User: The target is gluconate 5-dehydrogenase, a bacterial enzyme.

Target sequence: MLLENKNVVVYGAGGAIGSAVARAFAQEGARVFLTGRTPDVMETAAKEITAAGGAAETAVVDAADEKAVADHLAAVVADAGTLDVSFNAIGISPRGLQGIPFTDLPIENFLHPITTYTRAHFVTAKSAARHMIAQRSGVIMMNTPEPARLPLPLVGGMSVGWAAMEGLSRALSAEWAQHGVRTICLRTTGIPETPTIHTVFGLHADALGTTKDQLLEMEGAMTHRKRLTALDELAQAAVLLASDRASAMTGTVANLTGGLVVD

Starting binder: SAALSREVDATVERLLRYAAGDEGDLEEYRAVFQDGLRLFRRGVAEMTEDDRQRLWQAQQALEFVVVALARRLRN

In silico complex, binder last:
Amino acid sequence: MLLENKNVVVYGAGGAIGSAVARAFAQEGARVFLTGRTPDVMETAAKEITAAGGAAETAVVDAADEKAVADHLAAVVADAGTLDVSFNAIGISPRGLQGIPFTDLPIENFLHPITTYTRAHFVTAKSAARHMIAQRSGVIMMNTPEPARLPLPLVGGMSVGWAAMEGLSRALSAEWAQHGVRTICLRTTGIPETPTIHTVFGLHADALGTTKDQLLEMEGAMTHRKRLTALDELAQAAVLLASDRASAMTGTVANLTGGLVVD
Amino acid sequence: SAALSREVDATVERLLRYAAGDEGDLEEYRAVFQDGLRLFRRGVAEMTEDDRQRLWQAQQALEFVVVALARRLRN
Repeated sequence: MLLENKNVVVYGAGGAIGSAVARAFAQEGARVFLTGRTPDVMETAAKEITAAGGAAETAVVDAADEKAVADHLAAVVADAGTLDVSFNAIGISPRGLQGIPFTDLPIENFLHPITTYTRAHFVTAKSAARHMIAQRSGVIMMNTPEPARLPLPLVGGMSVGWAAMEGLSRALSAEWAQHGVRTICLRTTGIPETPTIHTVFGLHADALGTTKDQLLEMEGAMTHRKRLTALDELAQAAVLLASDRASAMTGTVANLTGGLVVD
Repeated sequence: SAALSREVDATVERLLRYAAGDEGDLEEYRAVFQDGLRLFRRGVAEMTEDDRQRLWQAQQALEFVVVALARRLRN
């Protein structure tokens, strides 16, 4: 098992990405601490993990609350001995933030995703790093969709926030890699299984008089492999990149776009 | 094929003309977008990468206009 004896915290674990990553980490032998704001959804994910023979528990933690994040991580380390992986999968609803031309986008709706993503990701990374630097080992992970690098119209401030997350991965690596801490951002296409992608493509499909499936098919055809990133592809990559088999990878954006974005 | 590339050229020109224009109603803009989408779906396996990219970019340009118009008309 790639993550045997690893202790993993997932933020935004009530969401589609967070729960899929949590399940994949547990399947590979990790002890998984699911965190987020929605206890019922997280508890369902934790029960699925334990029914499959994995180790999981939940806590209500707001990733933007520095004290709450720090207190929870201290408790994890006190109980489990180490913190080996921090995966931040928080999401923001696209409603009021996407589908609006920049000339009509209110300033606060432009700024909201930028400040929310950067705050929550720095808060969780900073708290994780305090433990990981002392351990001289650890992996800090986050994920972004392709508009972080490939600009698209009507994405608003979300693309700016996602680009900042990719920059955060590089900047943190420059300071923390000497202490054995890796930072990795995983870049995907829109992931068809997620509610966020259905909402965004639904808004565009309605305006265009077409269907979500036809728009998703068009975007998939722009990839070299002719399909969008599946949820389990992100989850399997997260497992590999969190493992010791990826020991040289830090300060990087792991490109899982199937050729939509090329480096 | 040369015939497909000429279809792409004509369709890209039409999409960009509508995206740049100040005239037309929402239904006409939708019809032009839908024509481009039909060509994309029919020809994507045979298109060159350059033709796919050009058609996709033209589709996005018109999509922007259509989404903005639909939003304003909803209000």

Advisor: Every structure and binding effect here is a computed prediction; none of these binders has been made or tested.

User: Should the binder mutations Phe33 to Met and Phe64 to Tyr go into affinity maturation?

Advisor: No, they are predicted to undermine binding. Phe33, in binder helix 2, rests against target Leu208 and Leu215, while Phe64, in helix 3, meets target Pro101, Pro153 and Leu154. Both sites are nonpolar and might dislike a lost ring or an added hydroxyl, but the mutant has no reliable placement to inspect. The starting design remains the baseline.

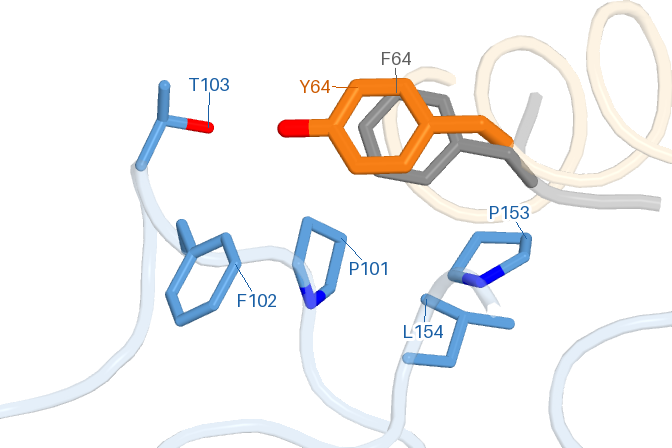
Phe64 to Tyr near Pro101, Pro153 and Leu154, with the old side chain gray, the new one orange and target residues blue. Each close-up shows one of several predicted models, with close polar atoms joined by dashes; the discussion ignores those that don't recur across predictions.

User: Suppose someone swaps Arg30 to Ile and Glu63 to His. Is that an upgrade?

Advisor: No, a predicted downgrade. Arg30 hydrogen-bonds to the target backbone at Asp206 and Ala207, which an isoleucine side chain cannot do. Glu63 hydrogen-bonds to target His204. The mutant's position is uncertain, and either mutation could be responsible.

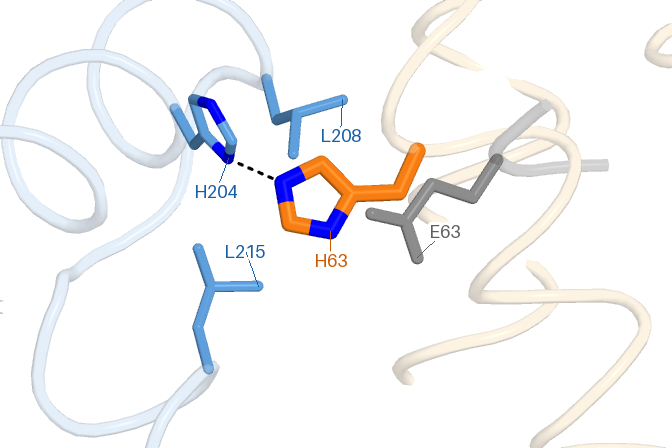
Glu63 to His beside target His204, Leu208 and Leu215.

User: Is the mutant with Leu37 to Met, Val44 to Glu, Glu63 to Tyr and Ala70 to Lys worse than the baseline?

Advisor: Yes, it is modelled as worse. Leu37 normally sits against target Thr210, Gln214 and Met218, while Val44 grazes target Ala221 and Ala70 touches target Ala207. With two new charges, a bulky ring at 63 and no trustworthy docking, the cause cannot be singled out.

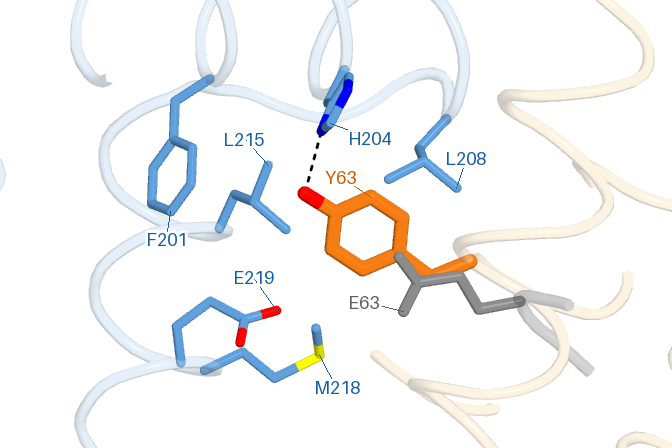
Glu63 to Tyr among target His204, Leu208, Leu215 and Met218.

User: I'm deciding whether to order Ala70 to Glu. Does it bind better or worse?

Advisor: Neither, the prediction is about the same. Glutamate touches target Ala207 just as alanine does, so this spot near the end of helix 3 seems to have room for an acid. The baseline stays unchanged.

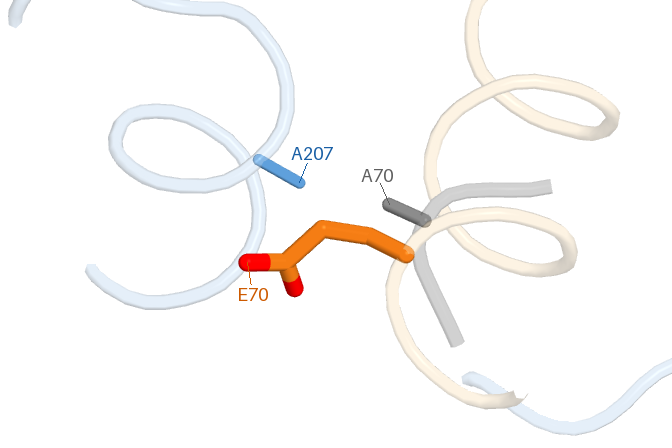
Ala70 to Glu next to target Ala207.

User: True or false: with Trp56 to Tyr, the binder no longer binds as well as the baseline.

Advisor: False, it is predicted to bind better. Tryptophan, in helix 3, lies against target Leu152, Met218 and Met222. Tyrosine gives up Leu152 but keeps the methionines and hydrogen-bonds to target Glu219. A ring with a polar tip plausibly suits this greasy patch bordered by an acid. Neighboring contacts shift too, with binder Gln53 and Gln59 reaching the methionines. This becomes the baseline.

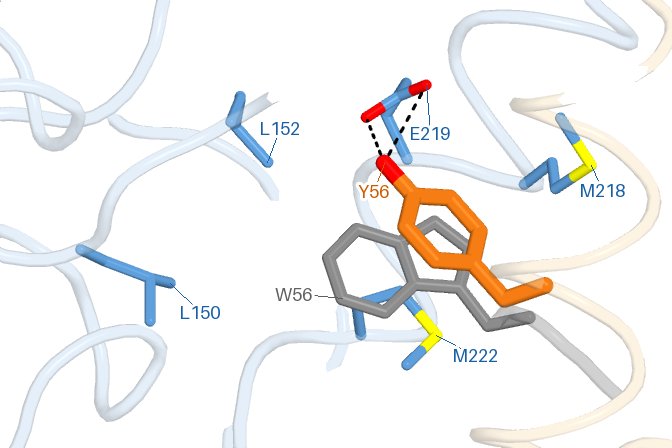
Trp56 to Tyr with target Leu152, Met218, Glu219 and Met222.

User: Following Arg41 to Leu, Gln53 to Arg, Val66 to Ile and Ala70 to Glu, how does the binder compare?

Advisor: Its predicted binding is far worse. The mutations remove Arg41's salt bridge to target Glu217, put a positive charge near target Met222, and add bulk by target Ala207 and Leu208. No dependable arrangement emerges to show which matters, though Glu70 alone is harmless in the starting design.

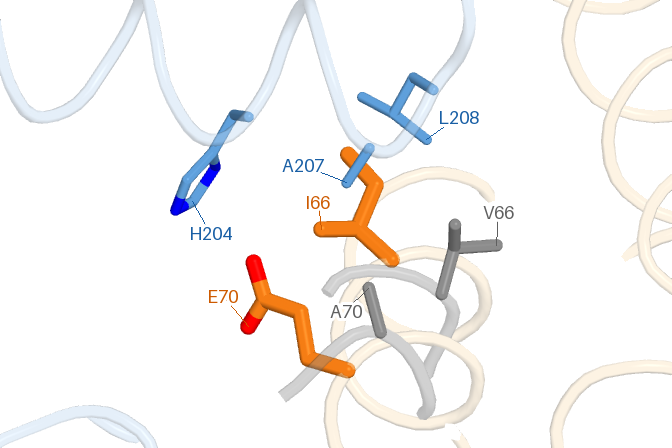
Val66 to Ile and Ala70 to Glu near target His204, Ala207 and Leu208, with the mutant superimposed on the baseline's position.

User: Should Leu26 to Tyr, Arg41 to Lys, Arg52 to Gln and Ala70 to Ser go into affinity maturation?

Advisor: No, they seem to weaken binding in the model. Tyr26 gains a hydrogen bond to the backbone of target Ala207, Ser70 still touches that residue, and Lys41 keeps the salt bridge. Gln52 removes a positive charge near target Lys226 but only skims Met222, which arginine leans on. Binder contacts with target Gln214 and Leu208 also thin out, so lost packing may outweigh the polar gains.

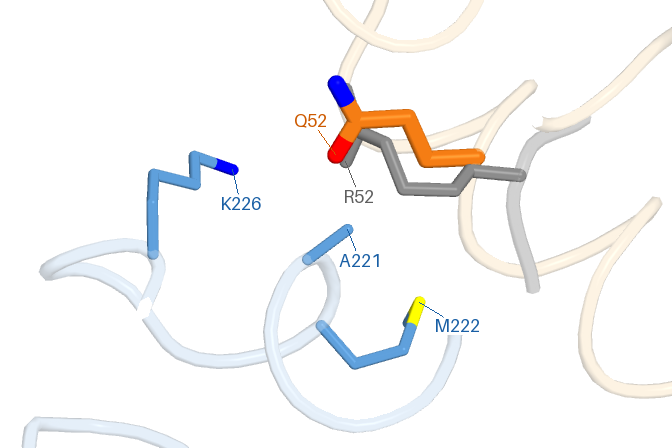
Arg52 to Gln near target Ala221, Met222 and Lys226.

User: Suppose someone swaps Phe40 to Trp. Is that an upgrade?

Advisor: No, a large predicted downgrade. Phe40, in helix 2, nestles against target Met218, Ala221 and Met222. With tryptophan the binder finds no convincing placement, which suggests that the larger ring does not fit this site.

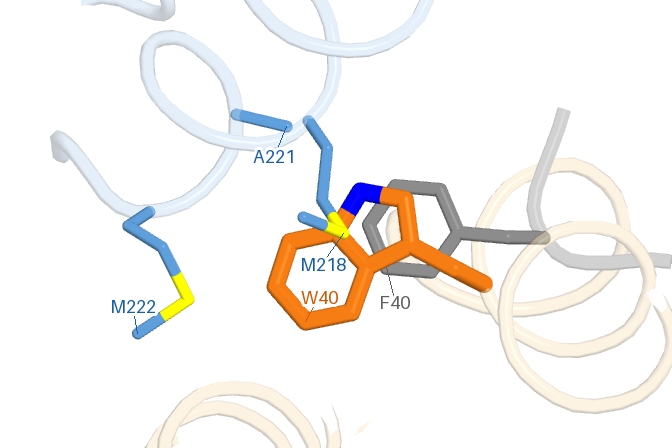
Phe40 to Trp against target Met218, Ala221 and Met222.

User: Is the mutant with Ala45 to Asp, Gln53 to Asp, Val66 to Thr and Ala70 to Asp worse than the baseline?

Advisor: No, it is predicted to be better, and it becomes the baseline. Asp45 makes no lasting target contact, and Asp53 only brushes target Met222. Thr66 keeps target Leu208 but loses Ala207, which Asp70 still touches. These contacts don't explain the gain.

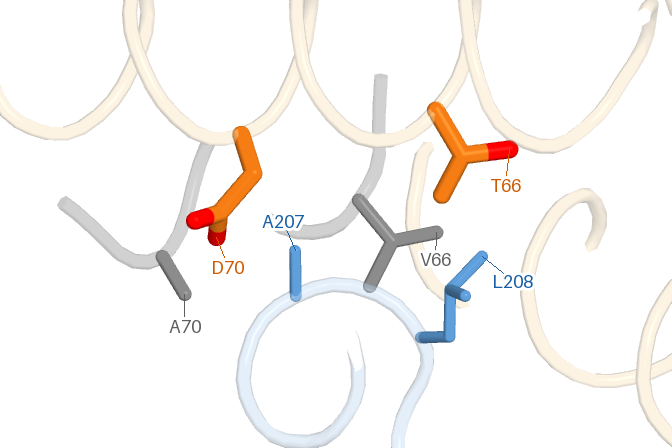
Val66 to Thr and Ala70 to Asp beside target Ala207 and Leu208.

User: I'm considering ordering Arg30 to Leu with Tyr56 to Phe. Better or worse?

Advisor: Far worse, with a steep drop in predicted binding and no credible docking. Leucine cannot make Arg30's hydrogen bond to the backbone of target Ala207, and phenylalanine lacks the hydroxyl for target Glu219. Either loss, or both, could matter.

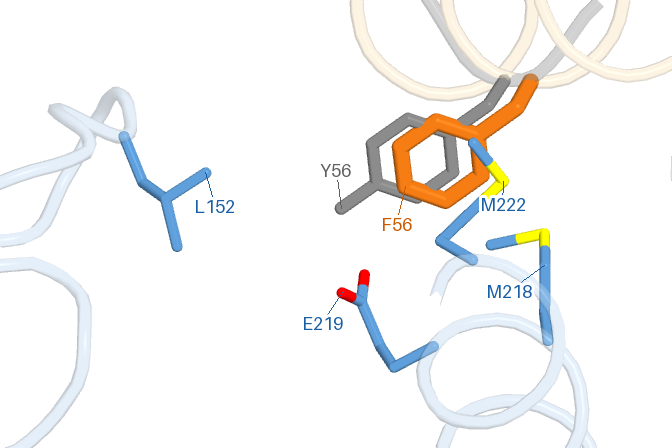
Tyr56 to Phe with target Leu152, Met218, Glu219 and Met222.

User: True or false: with Phe64 to Val, the binder no longer binds as well.

Advisor: False, the model has it binding better. Valine lets go of target Pro101 but keeps Pro153 and Leu154. Binder Gln60 now reaches Pro153, Glu63 reaches Leu154, and Arg30 regains its bond to the backbone of target Asp206. A smaller side chain may let helix 3 settle closer to this target loop. Val64 joins the baseline.

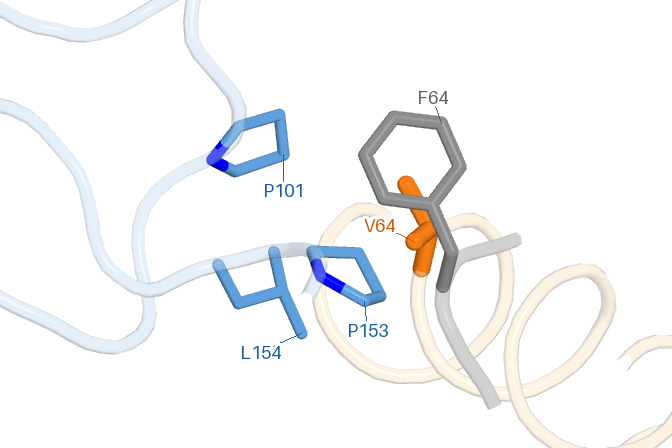
Phe64 to Val by target Pro101, Pro153 and Leu154.

User: Following Asp70 to Ala, how does the binder compare?

Advisor: It is expected to bind far worse, and its placement becomes unreliable. Asp70 therefore matters in this baseline, although earlier designs dock with alanine there. Its contact with target Ala207 doesn't explain why, and the effect may depend on the other mutations now present.

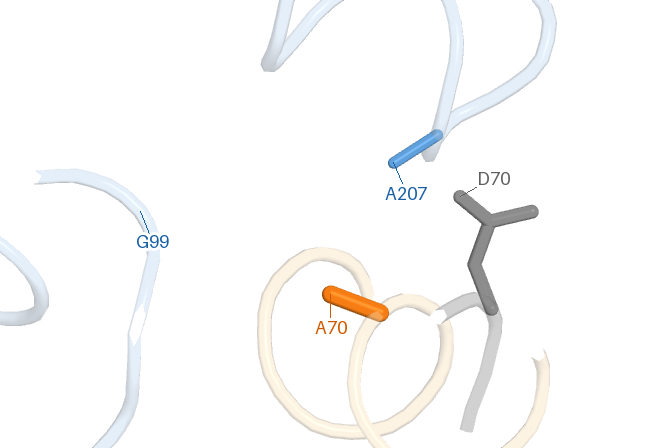
Asp70 to Ala near target Gly99 and Ala207, with the mutant superimposed on the baseline's position.

User: Should Glu63 to Asp go into affinity maturation?

Advisor: No, it is predicted to undermine binding severely. Glu63 lies against target Leu154 and Leu208 and hydrogen-bonds to His204. Aspartate holds no stable target contact, and the binder shifts, with Leu37 leaving target Thr210 and Tyr56 leaving target Met218. The charge is the same, so the shorter reach is the likely problem.

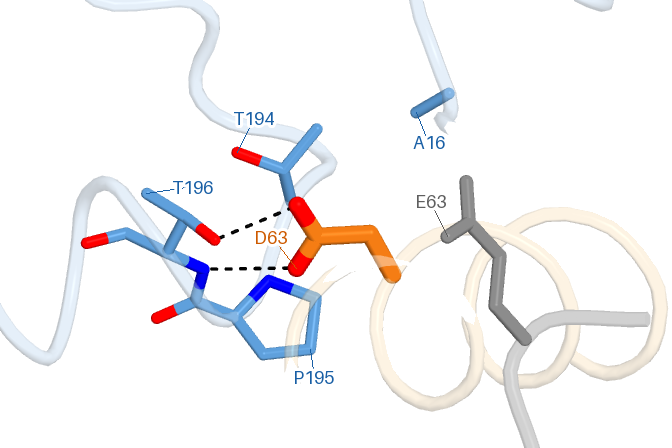
Glu63 to Asp with target Ala16, Thr194, Pro195 and Thr196, the baseline binder being overlaid on the mutant's position.

User: Suppose someone swaps in Arg30 to Ile, Tyr56 to Ala, Val67 to Ile and Arg71 to Lys. An upgrade?

Advisor: No, a large computed downgrade, with no clear binding position. Arg30's backbone bonds and Tyr56's ring disappear together. The mutations also alter Val67, against target Leu154 and Ala207, and Arg71, which touches target Ile100 and forms a salt bridge with Asp104. The first two look most costly, but neither is isolated.

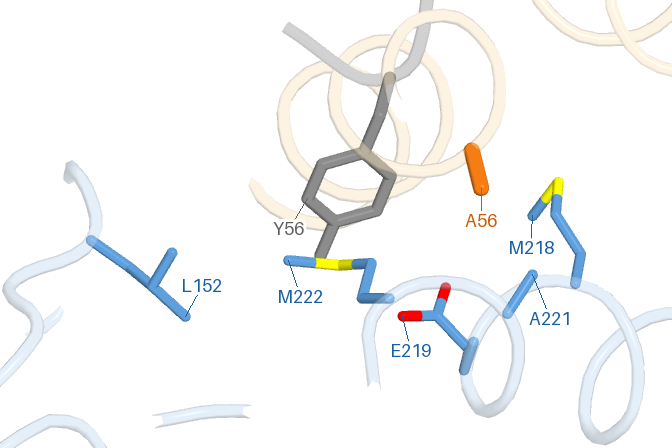
Tyr56 to Ala near target Met218, Glu219 and Met222.

User: Is the mutant with Arg41 to Leu and Gln59 to Leu worse than the baseline?

Advisor: No, it is modelled as better and becomes the baseline. Leu41 gives up the salt bridge but lies along target Gln214, Glu217 and Met218, while Leu59, like glutamine, only grazes Met218. Nonpolar contact may be worth more than an exposed ion pair, though the two mutations share the credit. Leu41 also appears in an earlier losing mutant, so its companions evidently matter.

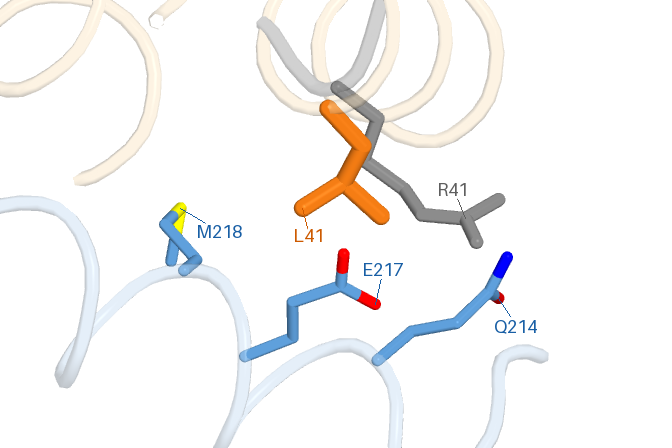
Arg41 to Leu against target Gln214, Glu217 and Met218.

User: Before I order Glu63 to Lys with Val65 to Gln, does it bind better or worse?

Advisor: Better, by prediction, and both are carried forward. Lys63 loses the hydrogen bond to target His204 but still spans target Leu154 and Leu208. Position 65 stays clear of the target, and binder Gln60 gains a hydrogen bond to target Glu219. Taken with the aspartate result, this suggests that a long, flexible side chain counts for more at 63 than negative charge, although Gln65 may contribute.

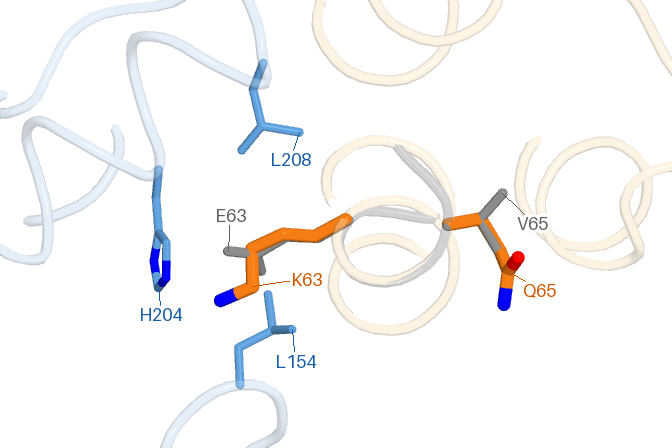
Glu63 to Lys and Val65 to Gln, with target Leu154, His204 and Leu208.

User: True or false: with Leu41 to Gln and Val67 to Ile, the binder no longer binds as well.

Advisor: True, predicted binding is far weaker. Gln41 hydrogen-bonds to target Gln214 but loses Glu217 and Met218. Ile67 keeps target Leu154 and adds His204. Lost nonpolar cover at 41 or crowding at 67 could be the cause.

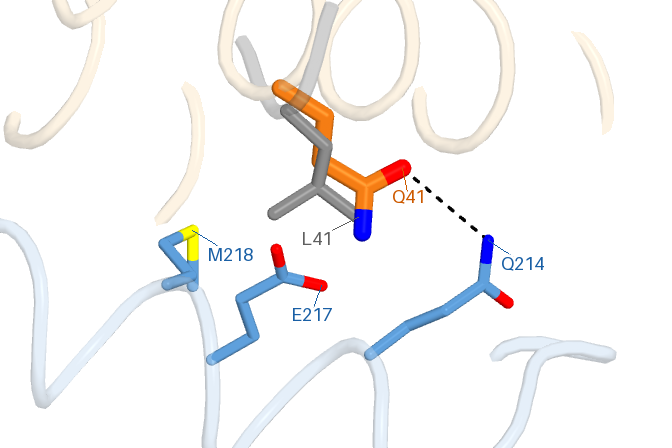
Leu41 to Gln beside target Gln214, Glu217 and Met218.

User: Following Leu41 to Val, how does the binder compare?

Advisor: It binds worse in the model. Valine touches only target Glu217, losing Gln214 and Met218, and binder Leu59's firmer contact with Met218 does not compensate. Leucine's extra reach appears to matter, so it stays.

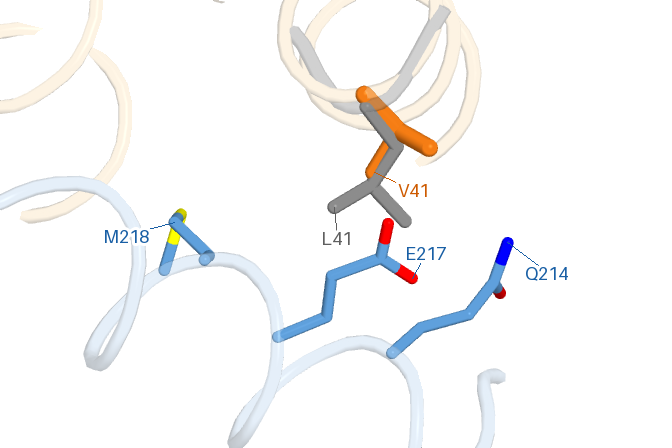
Leu41 to Val beside target Gln214, Glu217 and Met218.

User: Which design comes out best overall?

Advisor: The current baseline, which has a confidently modelled interface and is predicted to bind far better than the start. It carries Leu41, Asp45, Asp53, Tyr56, Leu59, Lys63, Val64, Gln65, Thr66 and Asp70.

Final binder: SAALSREVDATVERLLRYAAGDEGDLEEYRAVFQDGLRLFLRGVDEMTEDDRDRLYQALQALKVQTVALDRRLRN

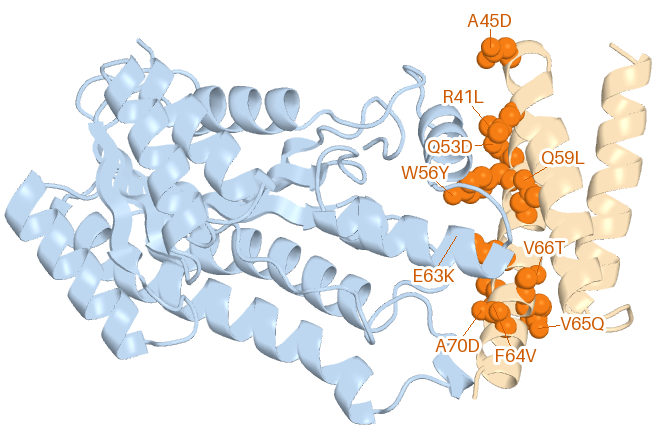
The final complex, with the target pale blue, the binder pale orange and side chains that differ from the start as orange spheres.

User: What does this target want from a binder?

Advisor: The predictions favor well-sized nonpolar side chains along the target's helical surface from Leu208 to Met222. Binder helix 2 supplies Phe33, Leu37, Phe40 and Leu41, while Arg30 and Gln34 hydrogen-bond to the target backbone around Ala207 to Gly209. Every mutant replacing Arg30 fares worse, though each has other mutations too.

On helix 3, they favor tyrosine at 56, covering target Met218 and Met222 while bonding to Glu219, and a long side chain such as lysine at 63, across target Leu154 and Leu208. Compact valines at 64 and 67 suit the target's Pro153 and Leu154 loop, and Asp70 is worth keeping despite its unclear role.

They argue against enlarging Phe40 to tryptophan, shortening 41 to valine or 63 to aspartate, and returning 70 to alanine. They also caution against chasing a new hydrogen bond at the expense of close packing.